# Design review: an antibody Fv against an Enterobacterales acyl carrier protein

Target acyl carrier protein: MNSSFSDGDTLNKEQNTTHQMRREARIRDILIDCLGCDEQDITPEKHLVDDLYADSVALIDMVIMISEKFKIEMTEKDFMHINTVKDLYRWTENHFQ

Starting Fv: VH: EVQLVQSGAEVKKPGESLKISCKGSGYSFTNYFLGWVRQMPGKGLEWMGIIFPLLSDIRYSPSFQGQVTISADKSISTAYLQWSSLKASDTAMYYCARYLLTEDLDYAMGYWGQGTLVTVSS VL: QSVLTQPPSVSGAPGQRVTISCTGSSSYSIAGNYVHWYQQLPGTAPKLLIYGNNKRPSGVPDRFSGSKSGTSASLAITGLQSEDEADYYCQSLEKSTLISVFGGGTKLTVL

The site was a largely helical surface running from target Ser56 to Phe79. Ile60, Val63 and Ile64 formed its hydrophobic center, bordered by polar and charged residues including Asp61, Ser67, Glu68, Lys69 and Glu76. The heavy-chain loops supplied most of the contact.

All structures and binding outcomes here were computed, and none was tested experimentally. Antibody residues are marked VH or VL and numbered sequentially along each chain; unmarked residues belong to the target. Each candidate was built on and compared with the template, the best design so far.

## 1. VH Asn31Arg

Predicted affinity decreased sharply with VH Asn31Arg in CDR-H1. The asparagine had hydrogen-bonded to Ser67 and the backbone of Met74, whereas the mutant could not be placed reliably. Arginine was probably too long for those close polar contacts. The starting design remained the template.

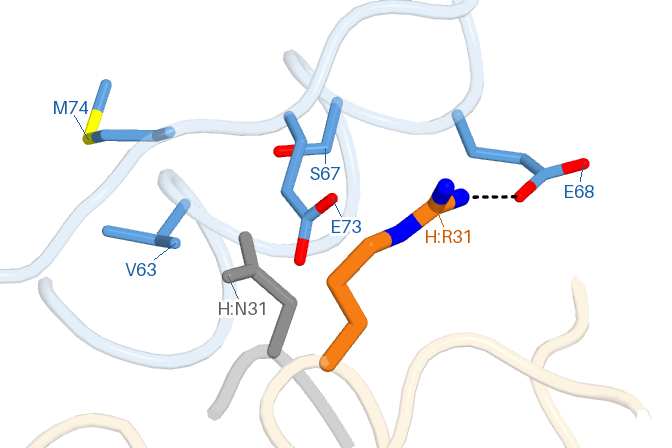
VH Asn31Arg is shown near Ser67 and Met74, with the old side chain gray, the new one orange and target residues blue. Here and below, any dashes link polar atoms that lie close in one sampled model; the description keeps to bonds found in a majority of the models.

## 2. VH Thr30Ser, VH Arg59Asn and VH Tyr107Leu

This candidate combined VH Thr30Ser, VH Arg59Asn and VH Tyr107Leu, and ranked far lower. The threonine had only grazed Glu73 and Met74, but the arginine had hydrogen-bonded to Ser56, and the tyrosine to Asp61 while resting on Ile64. No dependable complex emerged. Lost hydrogen bonds were a plausible cause, though the mutations' effects could not be separated.

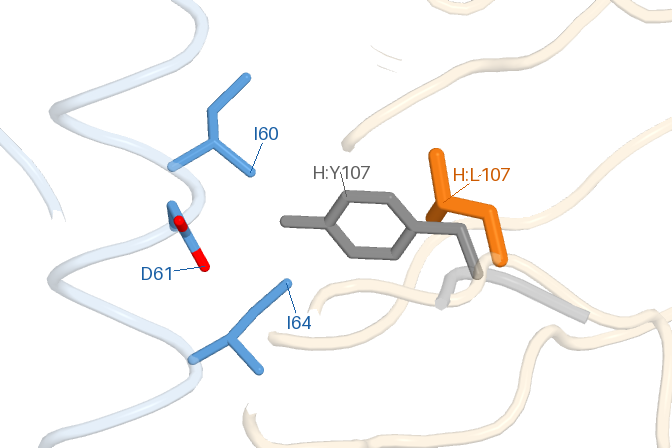
VH Tyr107Leu is shown with Ile60, Asp61 and Ile64.

## 3. VL Ser96Ile

VL Ser96Ile in CDR-L3 was computed to be unfavorable. Serine and isoleucine both merely brushed Val57, so the contacts did not explain the decline.

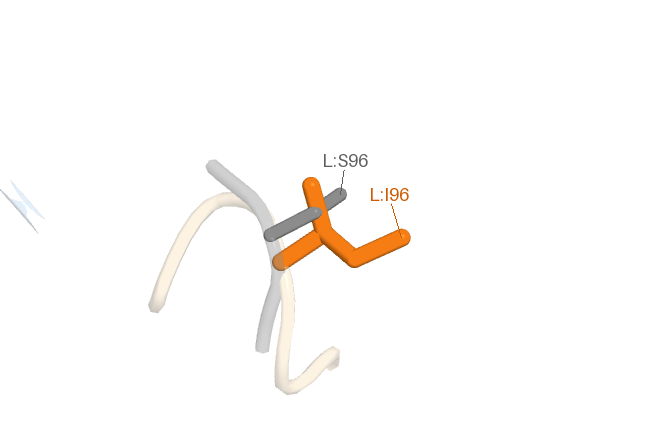
VL Ser96Ile is shown with no target residue near enough to draw.

## 4. VH Asn31Gly, VH Leu55Tyr and VH Glu103Asp

Together, VH Asn31Gly, VH Leu55Tyr and VH Glu103Asp greatly decreased predicted affinity and left the binding mode uncertain. Glycine removed the side chain that had bonded to Ser67 and Met74. Tyrosine added a ring and hydroxyl where leucine had met Phe79, and aspartate shortened the salt-bridge partner of Lys69. Any of these could have contributed.

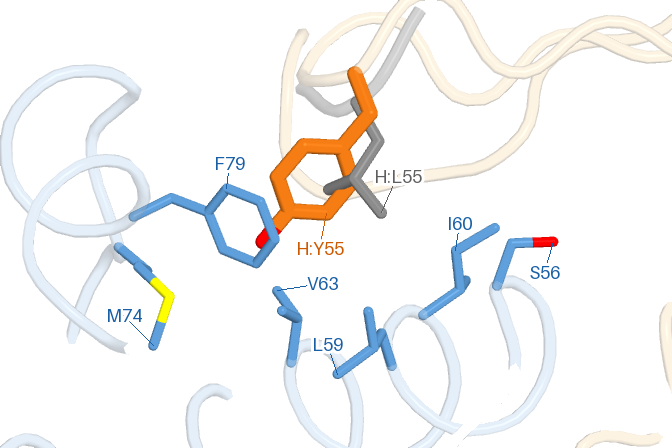
VH Leu55Tyr is laid onto the template's pose near Leu59, Ile60 and Phe79.

## 5. VH Leu54Ile, VH Leu55Met and VH Arg59Gln

The CDR-H2 mutations VH Leu54Ile, VH Leu55Met and VH Arg59Gln were computed to be strongly unfavorable as a set. VH Leu54 had lain against Val63, Thr75 and Glu76, VH Leu55 had touched Phe79, and VH Arg59 had bonded to Ser56. The candidate found no convincing placement, perhaps because of altered hydrophobic shapes or glutamine's shorter reach.

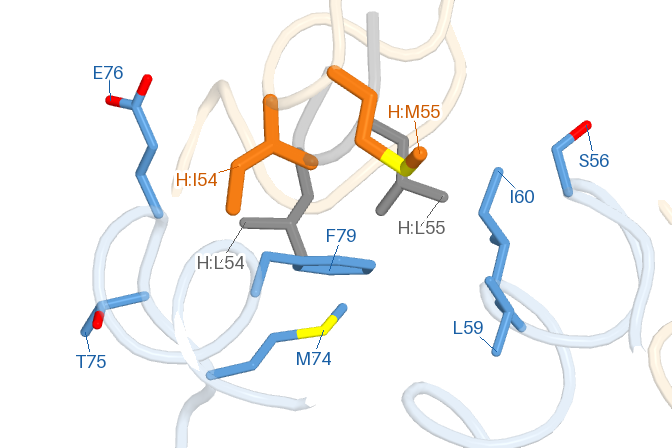
VH Leu54Ile and VH Leu55Met are shown with Thr75, Glu76 and Phe79.

## 6. VH Leu54Trp

With VH Leu54Trp alone, the design ranked far lower. Leucine's fit against Val63, Thr75 and Glu76 gave way to an unresolved interface, suggesting too little room there for an indole ring.

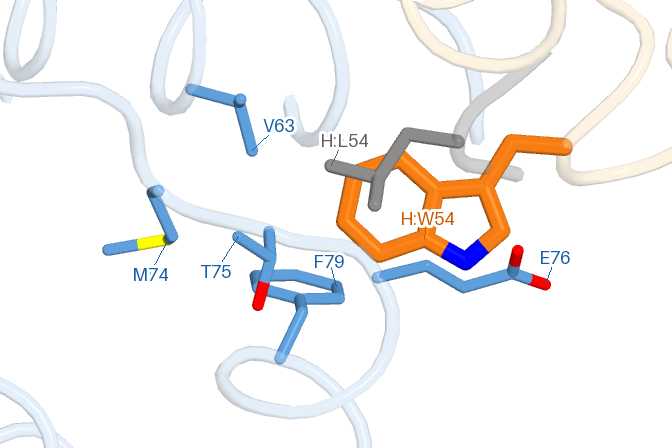
VH Leu54Trp is shown among Val63, Thr75, Glu76 and Phe79.

## 7. VH Phe52Trp

VH Phe52Trp in CDR-H2 decreased predicted affinity. Tryptophan kept phenylalanine's packing against Ile60, Val63 and Ile64 and also reached Phe79, but neighboring contacts shifted. VH Leu54 traded Val63 for Met74, VH Leu55 gained Glu76, and VH Leu101 gained Met65. Meanwhile, VH Ser28 stopped packing against Glu73, and VH Asn31 lost its bond to the Met74 backbone. The larger ring may have cost more in displaced neighbors than it added.

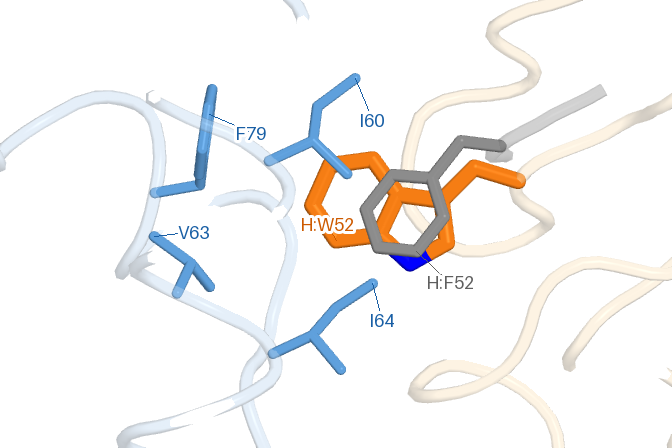
VH Phe52Trp is shown with Ile60, Val63, Ile64 and Phe79.

## 8. VH Tyr107Phe

A large decrease in predicted affinity followed VH Tyr107Phe in CDR-H3. Tyrosine had covered Ile64 and hydrogen-bonded to Asp61; with phenylalanine, no reliable complex was obtained. Since only the hydroxyl was removed, its bond to the carboxylate appeared to be an important anchor.

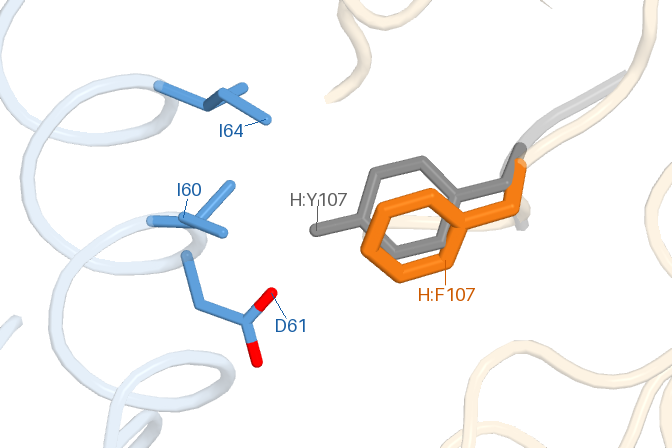
VH Tyr107Phe is shown beside Ile60, Asp61 and Ile64.

## 9. VH Leu105Pro, VL Tyr28Asn and VL Lys95Arg

The candidate carrying VH Leu105Pro, VL Tyr28Asn and VL Lys95Arg ranked much lower, and its orientation was uncertain. The leucine had nestled against Asp61, Ile64 and Met65, the lysine had formed a salt bridge with Asp61, and the tyrosine had made no consistent contact. Proline might have distorted CDR-H3, but it was not tested alone.

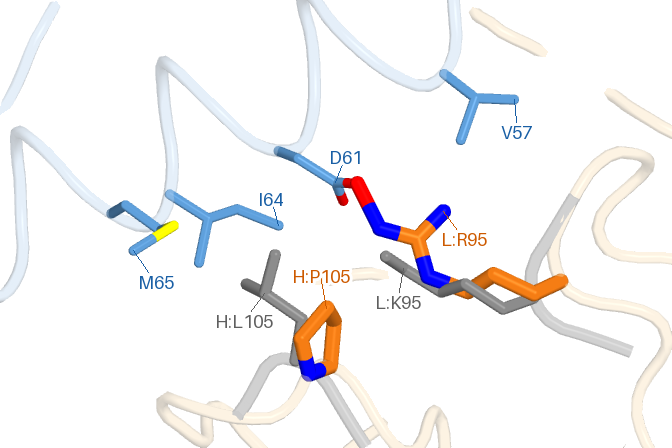
VH Leu105Pro and VL Lys95Arg are shown with Val57, Asp61, Ile64 and Met65.

## 10. VH Phe52Ile

VH Phe52Ile was computed to be highly unfavorable. The phenyl ring had spanned Ile60, Val63 and Ile64, and the mutant had no well-defined bound position. A smaller aliphatic side chain probably could not cover the same surface.

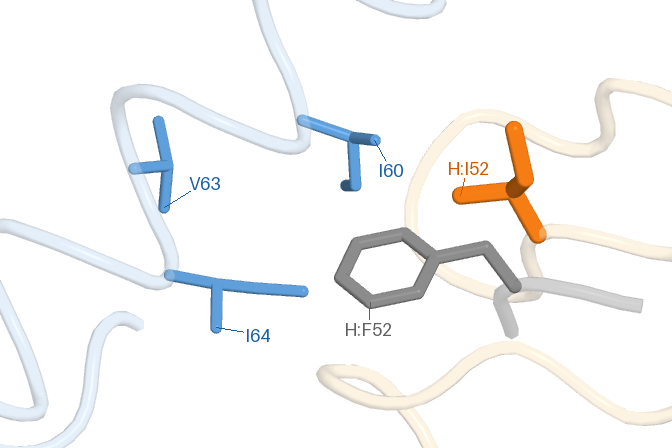
VH Phe52Ile is shown with Ile60, Val63 and Ile64.

## 11. VH Phe52Leu, VH Asp57Glu and VH Tyr107Asn

Predicted affinity decreased steeply with VH Phe52Leu, VH Asp57Glu and VH Tyr107Asn. The set removed aromatic rings from Ile64, replaced the tyrosine bonded to Asp61, and lengthened an aspartate that had bonded to Ser56 and touched Ile60. No trustworthy structure resulted, and the loss could not be assigned to one mutation. The template was still the starting design.

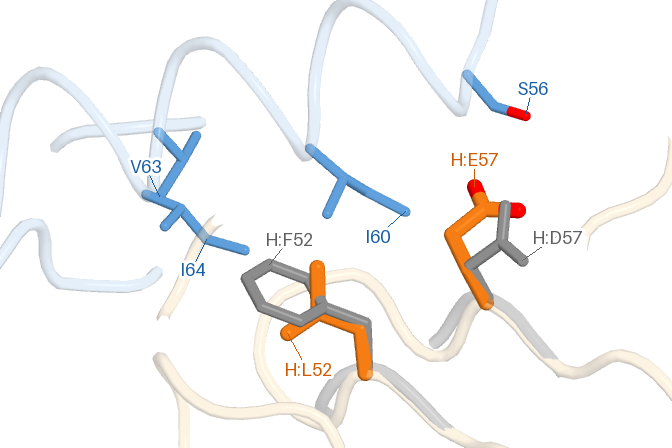
VH Asp57Glu and VH Phe52Leu are laid onto the template's pose near Ser56, Ile60, Val63 and Ile64.

## 12. VH Leu101Tyr

VH Leu101Tyr in CDR-H3 greatly increased predicted affinity. Leucine had packed against Ile64 alone, while tyrosine extended to Met65 and Glu68; VH Leu54 also gained contact with Met74. A ring with a polar tip plausibly suited this boundary between hydrophobic and charged surface. This candidate became the template.

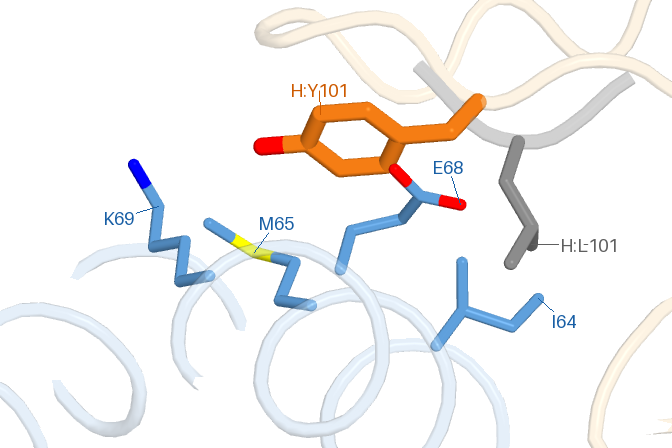
VH Leu101Tyr is shown with Ile64, Met65, Glu68 and Lys69.

## 13. VH Phe52Leu

On the new template, VH Phe52Leu ranked far lower. Without the ring over Ile60, Val63 and Ile64, the complex could not be modelled with confidence. As with isoleucine, hydrophobicity alone seemed insufficient, and phenylalanine was retained.

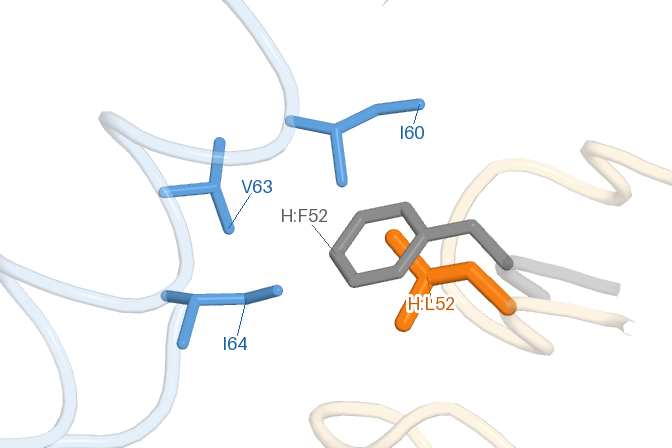
VH Phe52Leu is shown beside Ile60, Val63 and Ile64.

## 14. VH Tyr32Arg

VH Tyr32Arg in CDR-H1 was computed to be favorable. Tyrosine had leaned on Glu68 and hydrogen-bonded to it; arginine formed a salt bridge with Glu68 and a hydrogen bond to Ser67. Elsewhere, VH Leu55 gained Ile60 and VH Leu54 lost Met74. Pairing opposite charges likely explained the gain, and the mutation joined VH Leu101Tyr in the template.

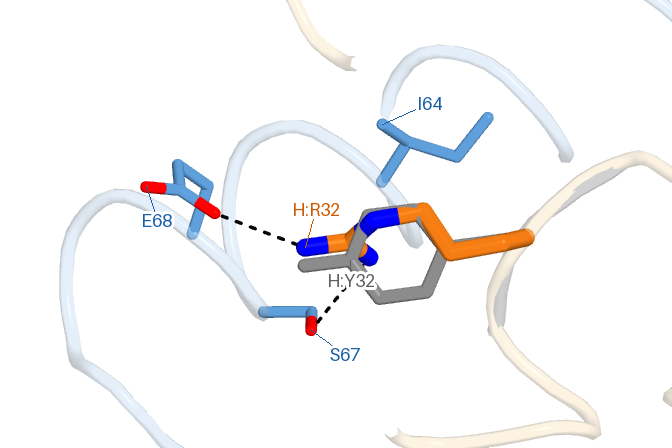
VH Tyr32Arg is shown with Ile64, Ser67 and Glu68.

## 15. VH Ser28Tyr, VH Leu55Phe and VL Lys95Arg

With VH Ser28Tyr, VH Leu55Phe and VL Lys95Arg, the candidate ranked higher. Tyrosine extended serine's packing at Glu73 to include Ile72. Phenylalanine kept leucine's contacts with Ile60 and Phe79 and added Leu59 and Val63, while arginine preserved the Asp61 salt bridge. VH Asn31 picked up packing against Glu73 and the Ser67 hydrogen bond also seen at the start, and VH Leu54 lost a contact with Phe79. Broader aromatic packing may have helped, but no mutation was isolated. All three were carried forward.

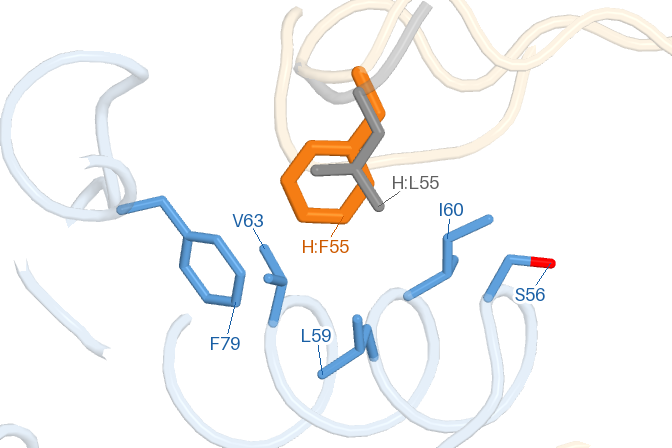
VH Leu55Phe is shown with Leu59, Ile60, Val63 and Phe79.

## The resulting design

Candidate 15 was the best overall, ranking far higher than the starting Fv with a confidently predicted interface. It carried VH Ser28Tyr, VH Tyr32Arg, VH Leu55Phe, VH Leu101Tyr and VL Lys95Arg.

Final Fv: VH: EVQLVQSGAEVKKPGESLKISCKGSGYYFTNRFLGWVRQMPGKGLEWMGIIFPLFSDIRYSPSFQGQVTISADKSISTAYLQWSSLKASDTAMYYCARYLYTEDLDYAMGYWGQGTLVTVSS VL: QSVLTQPPSVSGAPGQRVTISCTGSSSYSIAGNYVHWYQQLPGTAPKLLIYGNNKRPSGVPDRFSGSKSGTSASLAITGLQSEDEADYYCQSLERSTLISVFGGGTKLTVL

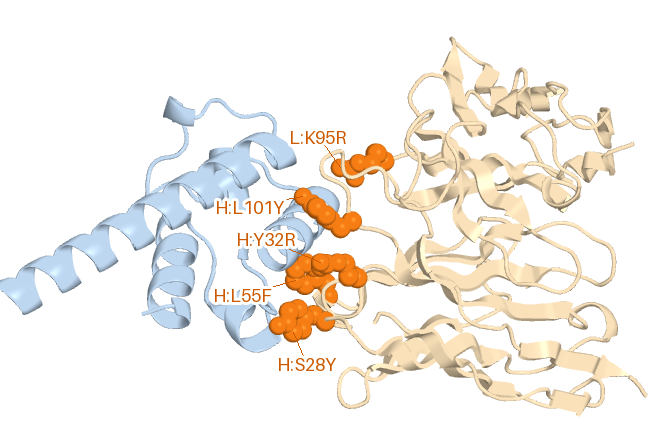
The whole final complex is shown with the target pale blue, the binder pale orange and side chains that differ from the start as orange spheres.

## What this target wants from a binder

The predictions favored aromatic cover over the hydrophobic center: VH Phe33 and VH Phe52 on Ile60 and Ile64, and VH Tyr101 reaching toward Met65 and Glu68. Leucines at VH 54, VH 105 and VL 98 packed around them. VH Tyr28 and VH Phe55 widened the coverage, though they were supported only in combination with VL Arg95.

Around that center, the predictions favored matched polar partners: the VH Tyr107 hydroxyl for Asp61, the short VH Asn31 amide for Ser67 and the Met74 backbone, and VH Arg32 for Glu68. The best model also kept salt bridges from VL Arg95 to Asp61, VH Glu103 to Lys69, and framework VH Lys74 to Glu76.

The clearest changes to avoid, by these predictions, were enlarging VH Phe52 or making it aliphatic, removing the VH Tyr107 hydroxyl, and placing arginine at VH 31, tryptophan at VH 54 or isoleucine at VL 96. Added bulk appeared useful where it reached new surface while leaving the polar anchors in place.